# Design review of a nanobody against a DUF910 domain-containing protein

The site on this DUF910 domain-containing protein from Streptococcaceae posed a problem of mixed chemistry. Its helices and loops placed charged and amide side chains beside aromatic and aliphatic ones, so a binder had to cover nonpolar surface without stranding polar groups away from water. All structures and effects described here were computed by structure prediction, not measured.

Target sequence: MKTLYDVQEFLKKRGYINLFSDRKDAIYFMAQELKAQYDAGLIPDNKEYFTADLILRREYRLESEKKS

Starting nanobody (VHH): QVQLVESGGALVQPGGSLRLSCAASGFISGVISDRWYRQAPGKEREWVAAIFYAYGITTYEDSVKGRFTISRDDARNTVYLQMNSLKPEDTAVYYCAAVALVVDGGTGELIIVYHWGQGTQVTVSS

The two are predicted to dock like this:
Amino acid sequence: MKTLYDVQEFLKKRGYINLFSDRKDAIYFMAQELKAQYDAGLIPDNKEYFTADLILRREYRLESEKKS
Amino acid sequence: QVQLVESGGALVQPGGSLRLSCAASGFISGVISDRWYRQAPGKEREWVAAIFYAYGITTYEDSVKGRFTISRDDARNTVYLQMNSLKPEDTAVYYCAAVALVVDGGTGELIIVYHWGQGTQVTVSS
């Protein structure tokens, strides 16, 4: 797991679909869904959770730094 | 304060059908999706199906596509899982979940929260 696409596919296999048109919002809610599933015990491999979370934090920061 | 109660789990022969129900005992603000999960003995709990309130979108795990149908009766505040062509590998405890967007009272952030039912046993004997 290395890219935002990998995290999207990981969550899609766990019942998440993106309903948000804004990319920054989409990344934010992917992170919220990831945390909610982890807290519910749906992601038993801690490495997958922490790797996915790190990717989403990086992508959120990059999206936040784009010029308008 | 909200309780989800699953029902309809039973022992059934391969090829049979069951309909599971999940009734909510109260109003949940901010629900965006109802989902079904299942957990077989010795396995991880896995996603089965979801219905999203926006646009009525339904999604299914690959192994159940074409056999299972998720639906919702808003008037009864109940979600259903119609299971057809049941196989021994469908044997599991089935859990419903209501997924809501809520404002965290401590941080003010918008977060995702799962509300879980207690589970209902489905057994498909071979």
């Amino acid at each position: 797991m290395k890219t935002l696409y990998d995290v999207q596919e990981f969550l899609k296999k766990r019942g998440y679909i993106n309903l948000f048109s804004d990319r920054k919002d989409a990344i934010y809610f992917m992170a919220q869904e990831l945390k909610a599933q982890y807290d519910a015990g749906l992601i038993p491999d801690n490495k997958e959770y922490f790797t996915a979370d790190l990717i989403l934090r990086r992508e959120y920061r990059l999206e936040s730094e784009k010029k308008s | 304060q909200v309780q989800l109660v699953e029902s309809g789990g039973a022992l059934v022969q391969p090829g049979g059908s069951l309909r599971l129900s999940c009734a909510a005992s109260g109003f949940i603000s901010g629900v965006i999706s109802d989902r079904w999960y299942r957990q077989a003995p010795g396995k991880e709990r896995e996603w089965v199906a979801a219905i999203f309130y926006a646009y009525g979108i339904t999604t299914y795990e690959d192994s159940v596509k074409g056999r299972f149908t998720i639906s919702r009766d808003d008037a009864r505040n109940t979600v259903y899982l119609q299971m057809n062509s049941l196989k021994p590998e469908d044997t599991a405890v089935y859990y419903c979940a209501a997924v809501a967007l809520v404002v965290d009272g401590g941080t003010g952030e918008l977060i995702i929260v799962y509300h879980w039912g207690q589970g209902t046993q489905v057994t498909v004997s071979s």

Residues are numbered sequentially along each chain, not by an antibody scheme. In the starting model, the binder's CDR3 lay along the target helix running through Tyr28 to Gln37, CDR2 met target Ile17 and Leu19, and framework residues covered target Lys13 to Gly15, Leu42 and Pro44. Each trial was made on, and compared with, the best design so far, called the template.

1. R35N, in CDR1, was predicted to destabilize the complex. Binder Arg35 had formed a salt bridge with target Glu33, whereas the variant could not be placed with confidence. Asparagine is short and neutral, so loss of that charge pair was the likely cause. Arg35 stayed.

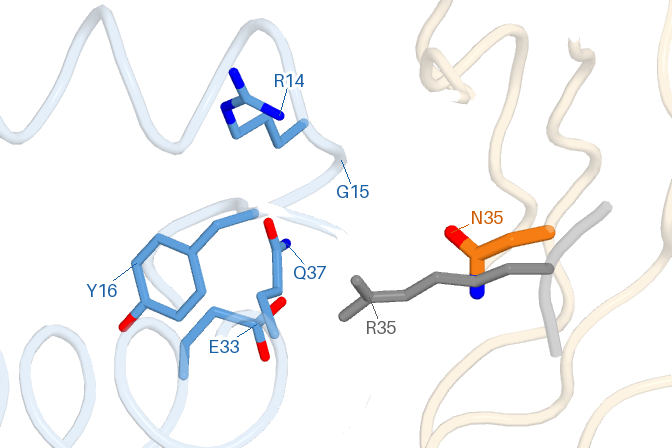
R35N near target Tyr16, Glu33 and Gln37, with the old side chain gray, the new one orange and target residues blue. Throughout, dashed lines are the polar contacts of just the one model drawn; some don't hold up in repeat predictions, and the text doesn't count them.

2. With I112D, in CDR3, predicted affinity was far lower. Binder Ile112 had rested against target Gln32, Glu33 and Ala36, and no reliable arrangement emerged for aspartate. A carboxylate beside Glu33 would probably be repelled, and the mutation was dropped.

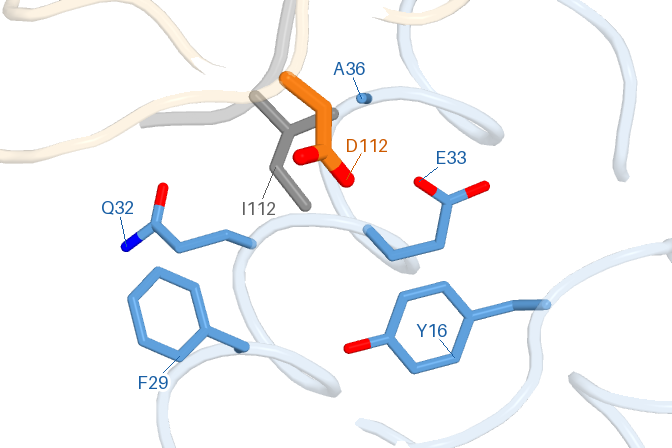
I112D beside target Gln32, Glu33 and Ala36.

3. I112H was computed to be favorable and entered the template. Binder His112 kept isoleucine's contacts with target Gln32 and Glu33, gave up Ala36 and added a hydrogen bond to Glu33. The imidazole apparently suited this polar stretch by offering both a packing surface and a partner for the acid.

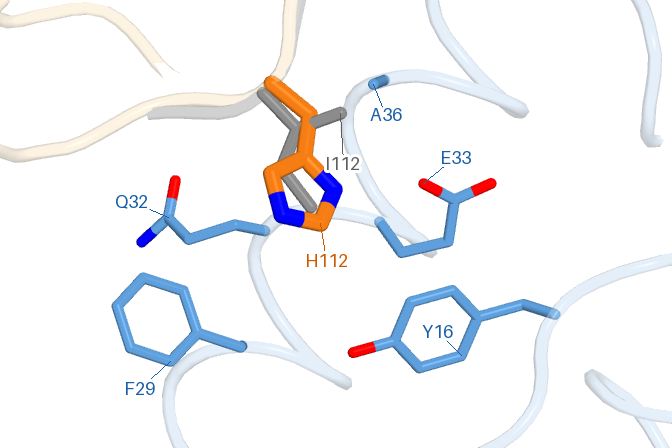
I112H with target Gln32, Glu33 and Ala36.

4. Y114R, in CDR3, was predicted to destabilize the complex severely and was discarded. Binder Tyr114 had hydrogen-bonded to target Glu33 while covering Ala36, Gln37 and Leu42. The variant's placement was uncertain, but a flexible cation plausibly made a poor substitute for a ring on this largely nonpolar patch, even with an acid nearby.

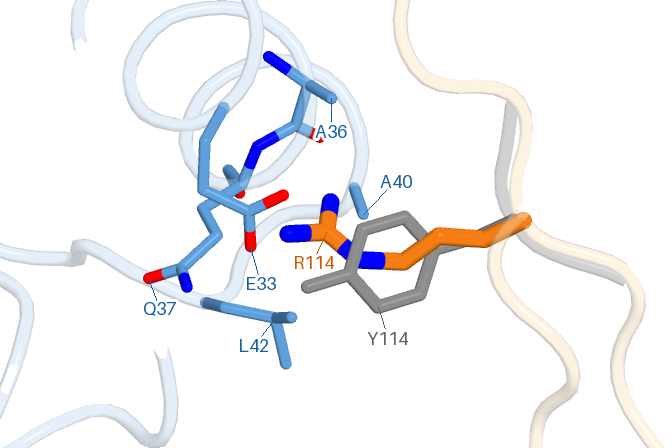
Y114R, laid onto the template's pose, with target Glu33, Ala36, Gln37 and Leu42.

5. Predicted affinity was lower for F52V, in CDR2. Binder Phe52 had spanned target Tyr16, Ile17 and Leu19, while valine only grazed Leu19. The smaller side chain seemed unable to reach across this hydrophobic loop, and Phe52 was retained.

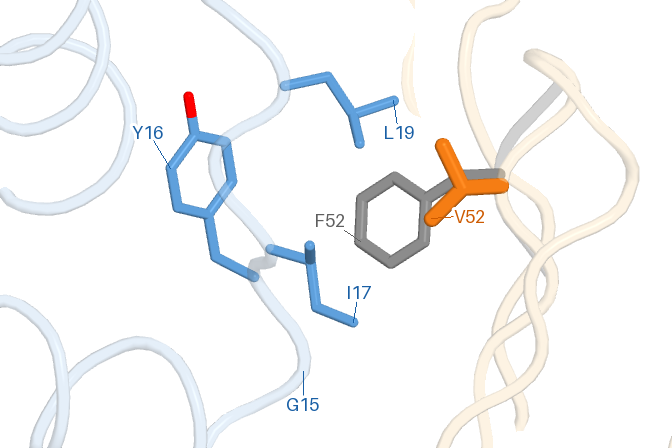
F52V opposite target Tyr16, Ile17 and Leu19.

6. L110F, in CDR3, left predicted affinity about the same and was not adopted. Like leucine, binder Phe110 made a backbone hydrogen bond to target Tyr28 and lay against Phe29. It also packed against Tyr28, but the added contact brought no evident gain.

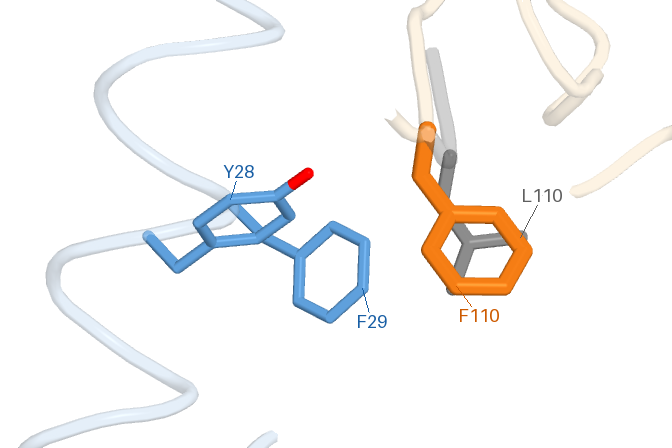
L110F beside target Tyr28 and Phe29.

7. H112W was computed to be highly unfavorable. Binder His112 had fitted against target Gln32 and Glu33 and hydrogen-bonded to the latter, but tryptophan gave no dependable model. The indole was perhaps too bulky for a space that accepted isoleucine and histidine. His112 remained.

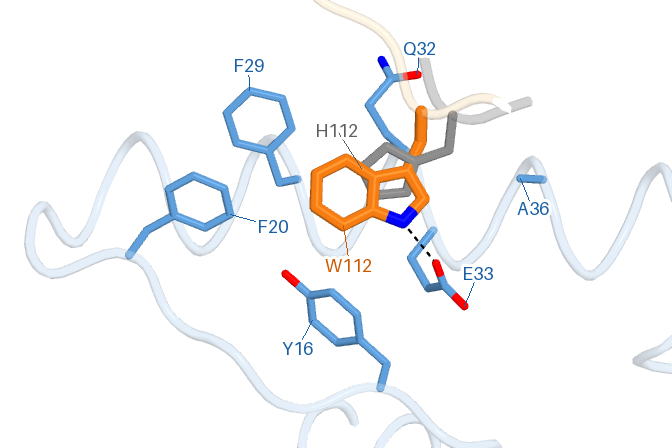
H112W among target Tyr16, Phe29, Gln32 and Glu33.

8. For F52K, predicted affinity was much lower, so the template stood. Binder Phe52 had covered target Tyr16, Ile17 and Leu19, and the lysine variant had no well-defined binding mode. Putting a charge against these residues would likely cost hydration while sacrificing the ring's broad contact.

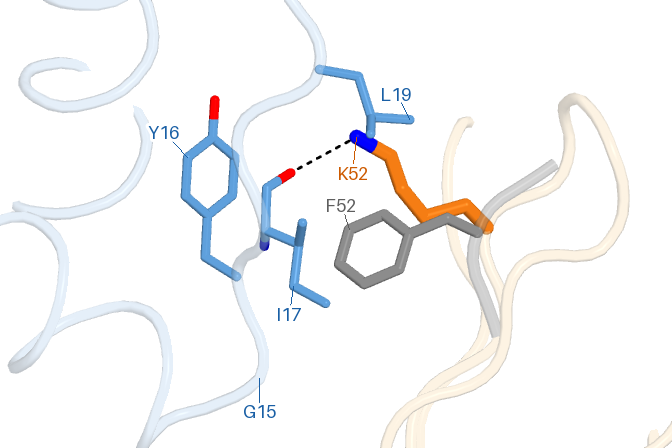
F52K near target Tyr16, Ile17 and Leu19.

9. L101F+Y114L, both in CDR3, was predicted to destabilize the complex greatly, and neither mutation was kept. Binder Leu101 had touched target Phe29, and binder Tyr114 had engaged target Glu33, Ala36, Gln37 and Leu42. The variant could not be positioned reliably. Crowding at 101 or loss of the ring at 114 could have been responsible, but the pair did not separate them.

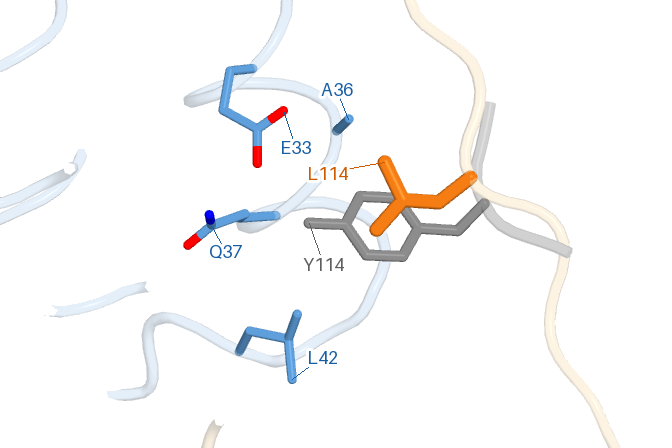
Y114L with target Glu33, Ala36, Gln37 and Leu42.

10. R35Q was computed to be strongly unfavorable and was set aside. It removed the charge through which binder Arg35 paired with target Glu33, and the resulting model was uncertain. That neither asparagine nor the longer glutamine could substitute suggested that a neutral hydrogen-bond donor was not enough here.

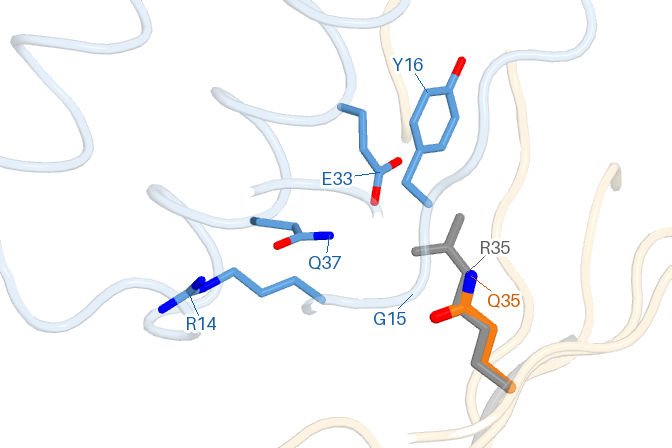
R35Q, laid onto the template's pose, near target Tyr16, Glu33 and Gln37.

11. V99R, in CDR3, gave far lower predicted affinity. Binder Val99 had only brushed target Glu33, and arginine yielded no trustworthy geometry. Despite its complementary charge, the long side chain may have crowded the binder residues already surrounding that acid. Val99 stayed.

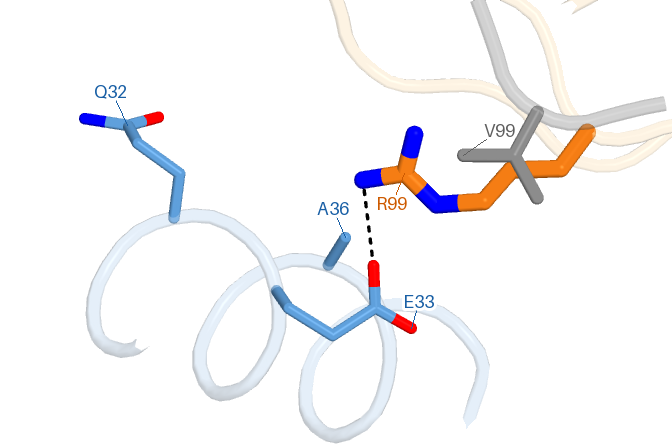
V99R near target Gln32, Glu33 and Ala36.

12. E109R, in CDR3, was predicted to stabilize the complex and joined I112H in the template. Binder Glu109 had made glancing contact with target Tyr28 and Gln32, and Arg109 merely skimmed Tyr28, so the contacts did not explain the gain. One possibility was better long-range electrostatics near the helix bearing target Glu33.

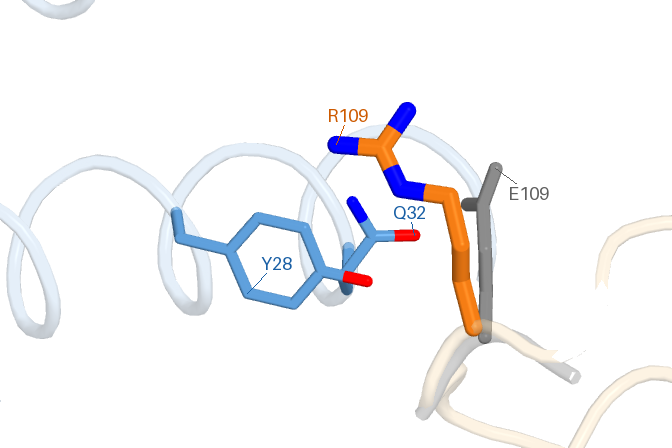
E109R beside target Tyr28 and Gln32.

13. V103P, in CDR3, was computed to be very unfavorable and was dropped. Binder Val103 had no consistent contact with the target, yet the proline variant could not be placed with any certainty. The effect was presumably indirect, since proline restricts the backbone and removes an amide hydrogen, either of which could reshape the loop.

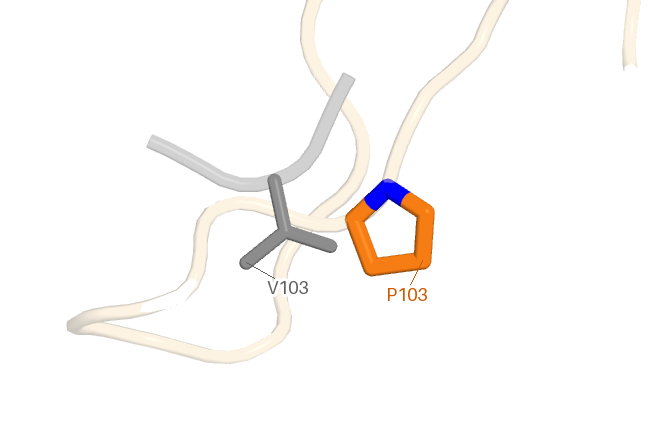
V103P, with no target residue close enough to be drawn.

14. Predicted affinity was much lower with I111K, in CDR3. Both the old and new binder residues made only marginal contact with target Gln32, which left the loss unexplained. Isoleucine may have supported the loop's own structure, and it was retained.

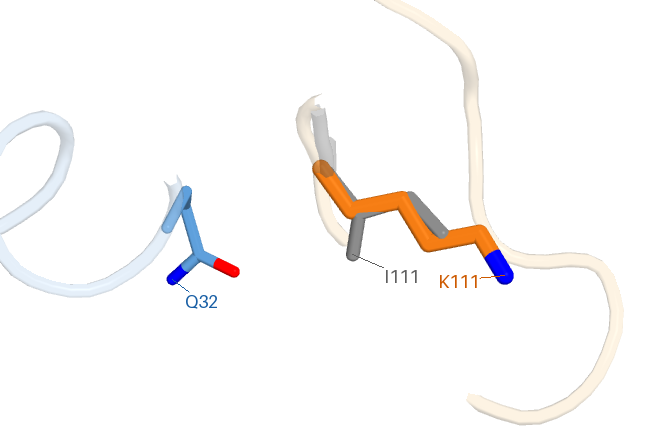
I111K near target Gln32.

15. F52I was predicted to destabilize the complex markedly, leaving the template unchanged. Of target Tyr16, Ile17 and Leu19, all contacted by binder Phe52, isoleucine reached only Ile17. Together with valine and lysine, this pointed to a need for a broad, flat ring, although the contacts did not show why isoleucine fared worse than valine.

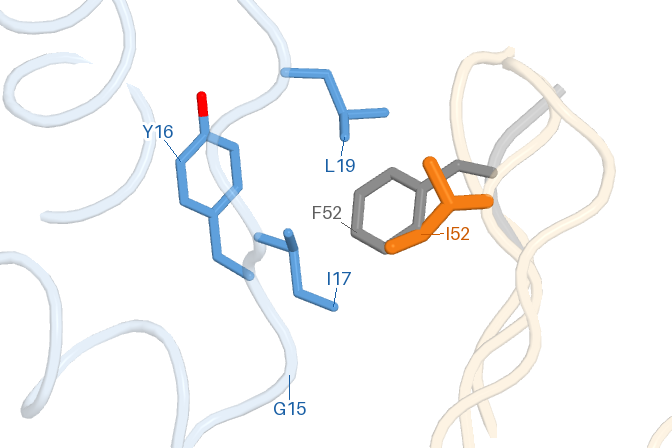
F52I opposite target Tyr16, Ile17 and Leu19.

16. L110P+Y114F gave higher predicted affinity, and both mutations were carried forward. Binder Pro110 kept the backbone hydrogen bond to target Tyr28 and the contact with Phe29, and added packing against Tyr28. Binder Phe114 lost the hydrogen bond to target Glu33 but still covered Ala36, Gln37 and Leu42. Proline may have stiffened the loop, and the hydroxyl may have been dispensable because binder Arg35 and His112 already served the acid. Neither mutation was tested alone, so the credit belonged to the pair.

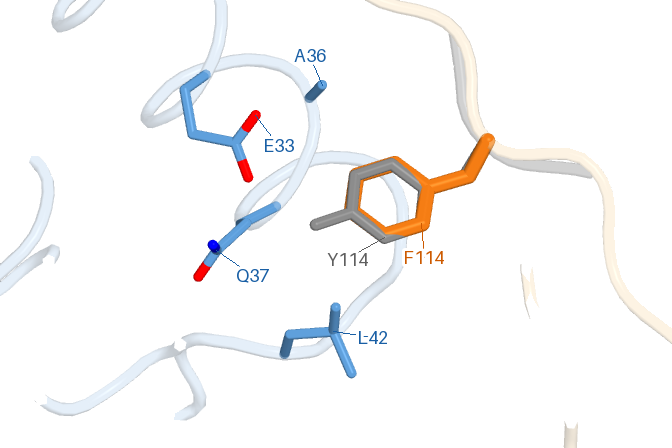
Y114F with target Glu33, Ala36, Gln37 and Leu42.

The best design overall carried E109R+L110P+I112H+Y114F. Its predicted affinity was far higher than that of the starting nanobody, and its interface was modelled with confidence. In that model, binder Arg109 rested against target Tyr28, and binder His112 also reached target Tyr16.

Final nanobody: QVQLVESGGALVQPGGSLRLSCAASGFISGVISDRWYRQAPGKEREWVAAIFYAYGITTYEDSVKGRFTISRDDARNTVYLQMNSLKPEDTAVYYCAAVALVVDGGTGRPIHVFHWGQGTQVTVSS

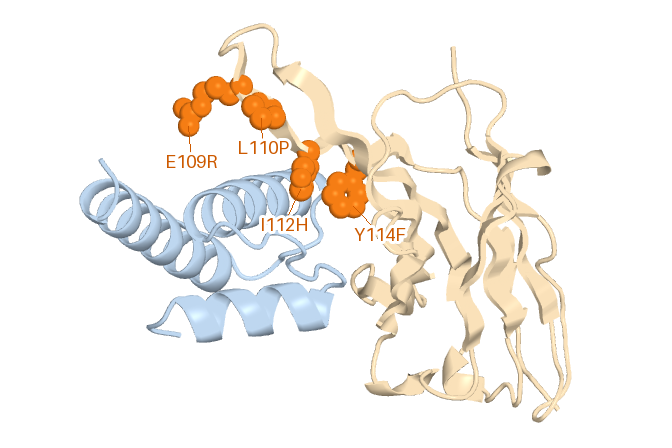
The whole final complex, with the target pale blue, the binder pale orange and the side chains that differ from the start as orange spheres.

The predictions favored a binder that met target Glu33 with a salt bridge from Arg35 and a hydrogen bond from a compact His112. They also favored two aromatic rings on the binder: Phe52 across target Tyr16, Ile17 and Leu19, and phenylalanine or tyrosine at 114 over target Ala36, Gln37 and Leu42. Binder position 110 accepted leucine, phenylalanine or, alongside Y114F, proline, each keeping the backbone bond to target Tyr28, while arginine was preferred to glutamate at 109. Binder Tyr37, Glu44, Arg45, Trp47, Ile57 and Trp116 supplied further packing but were never varied, and Leu101 was never changed alone.

On the binder, the predictions argued against neutral amides at 35, an acid or a very large ring at 112, branched aliphatics or lysine at 52, and arginine at 99 or 114. They also disfavored proline at 103 and lysine at 111, so CDR3 positions with little target contact should not be assumed free to change.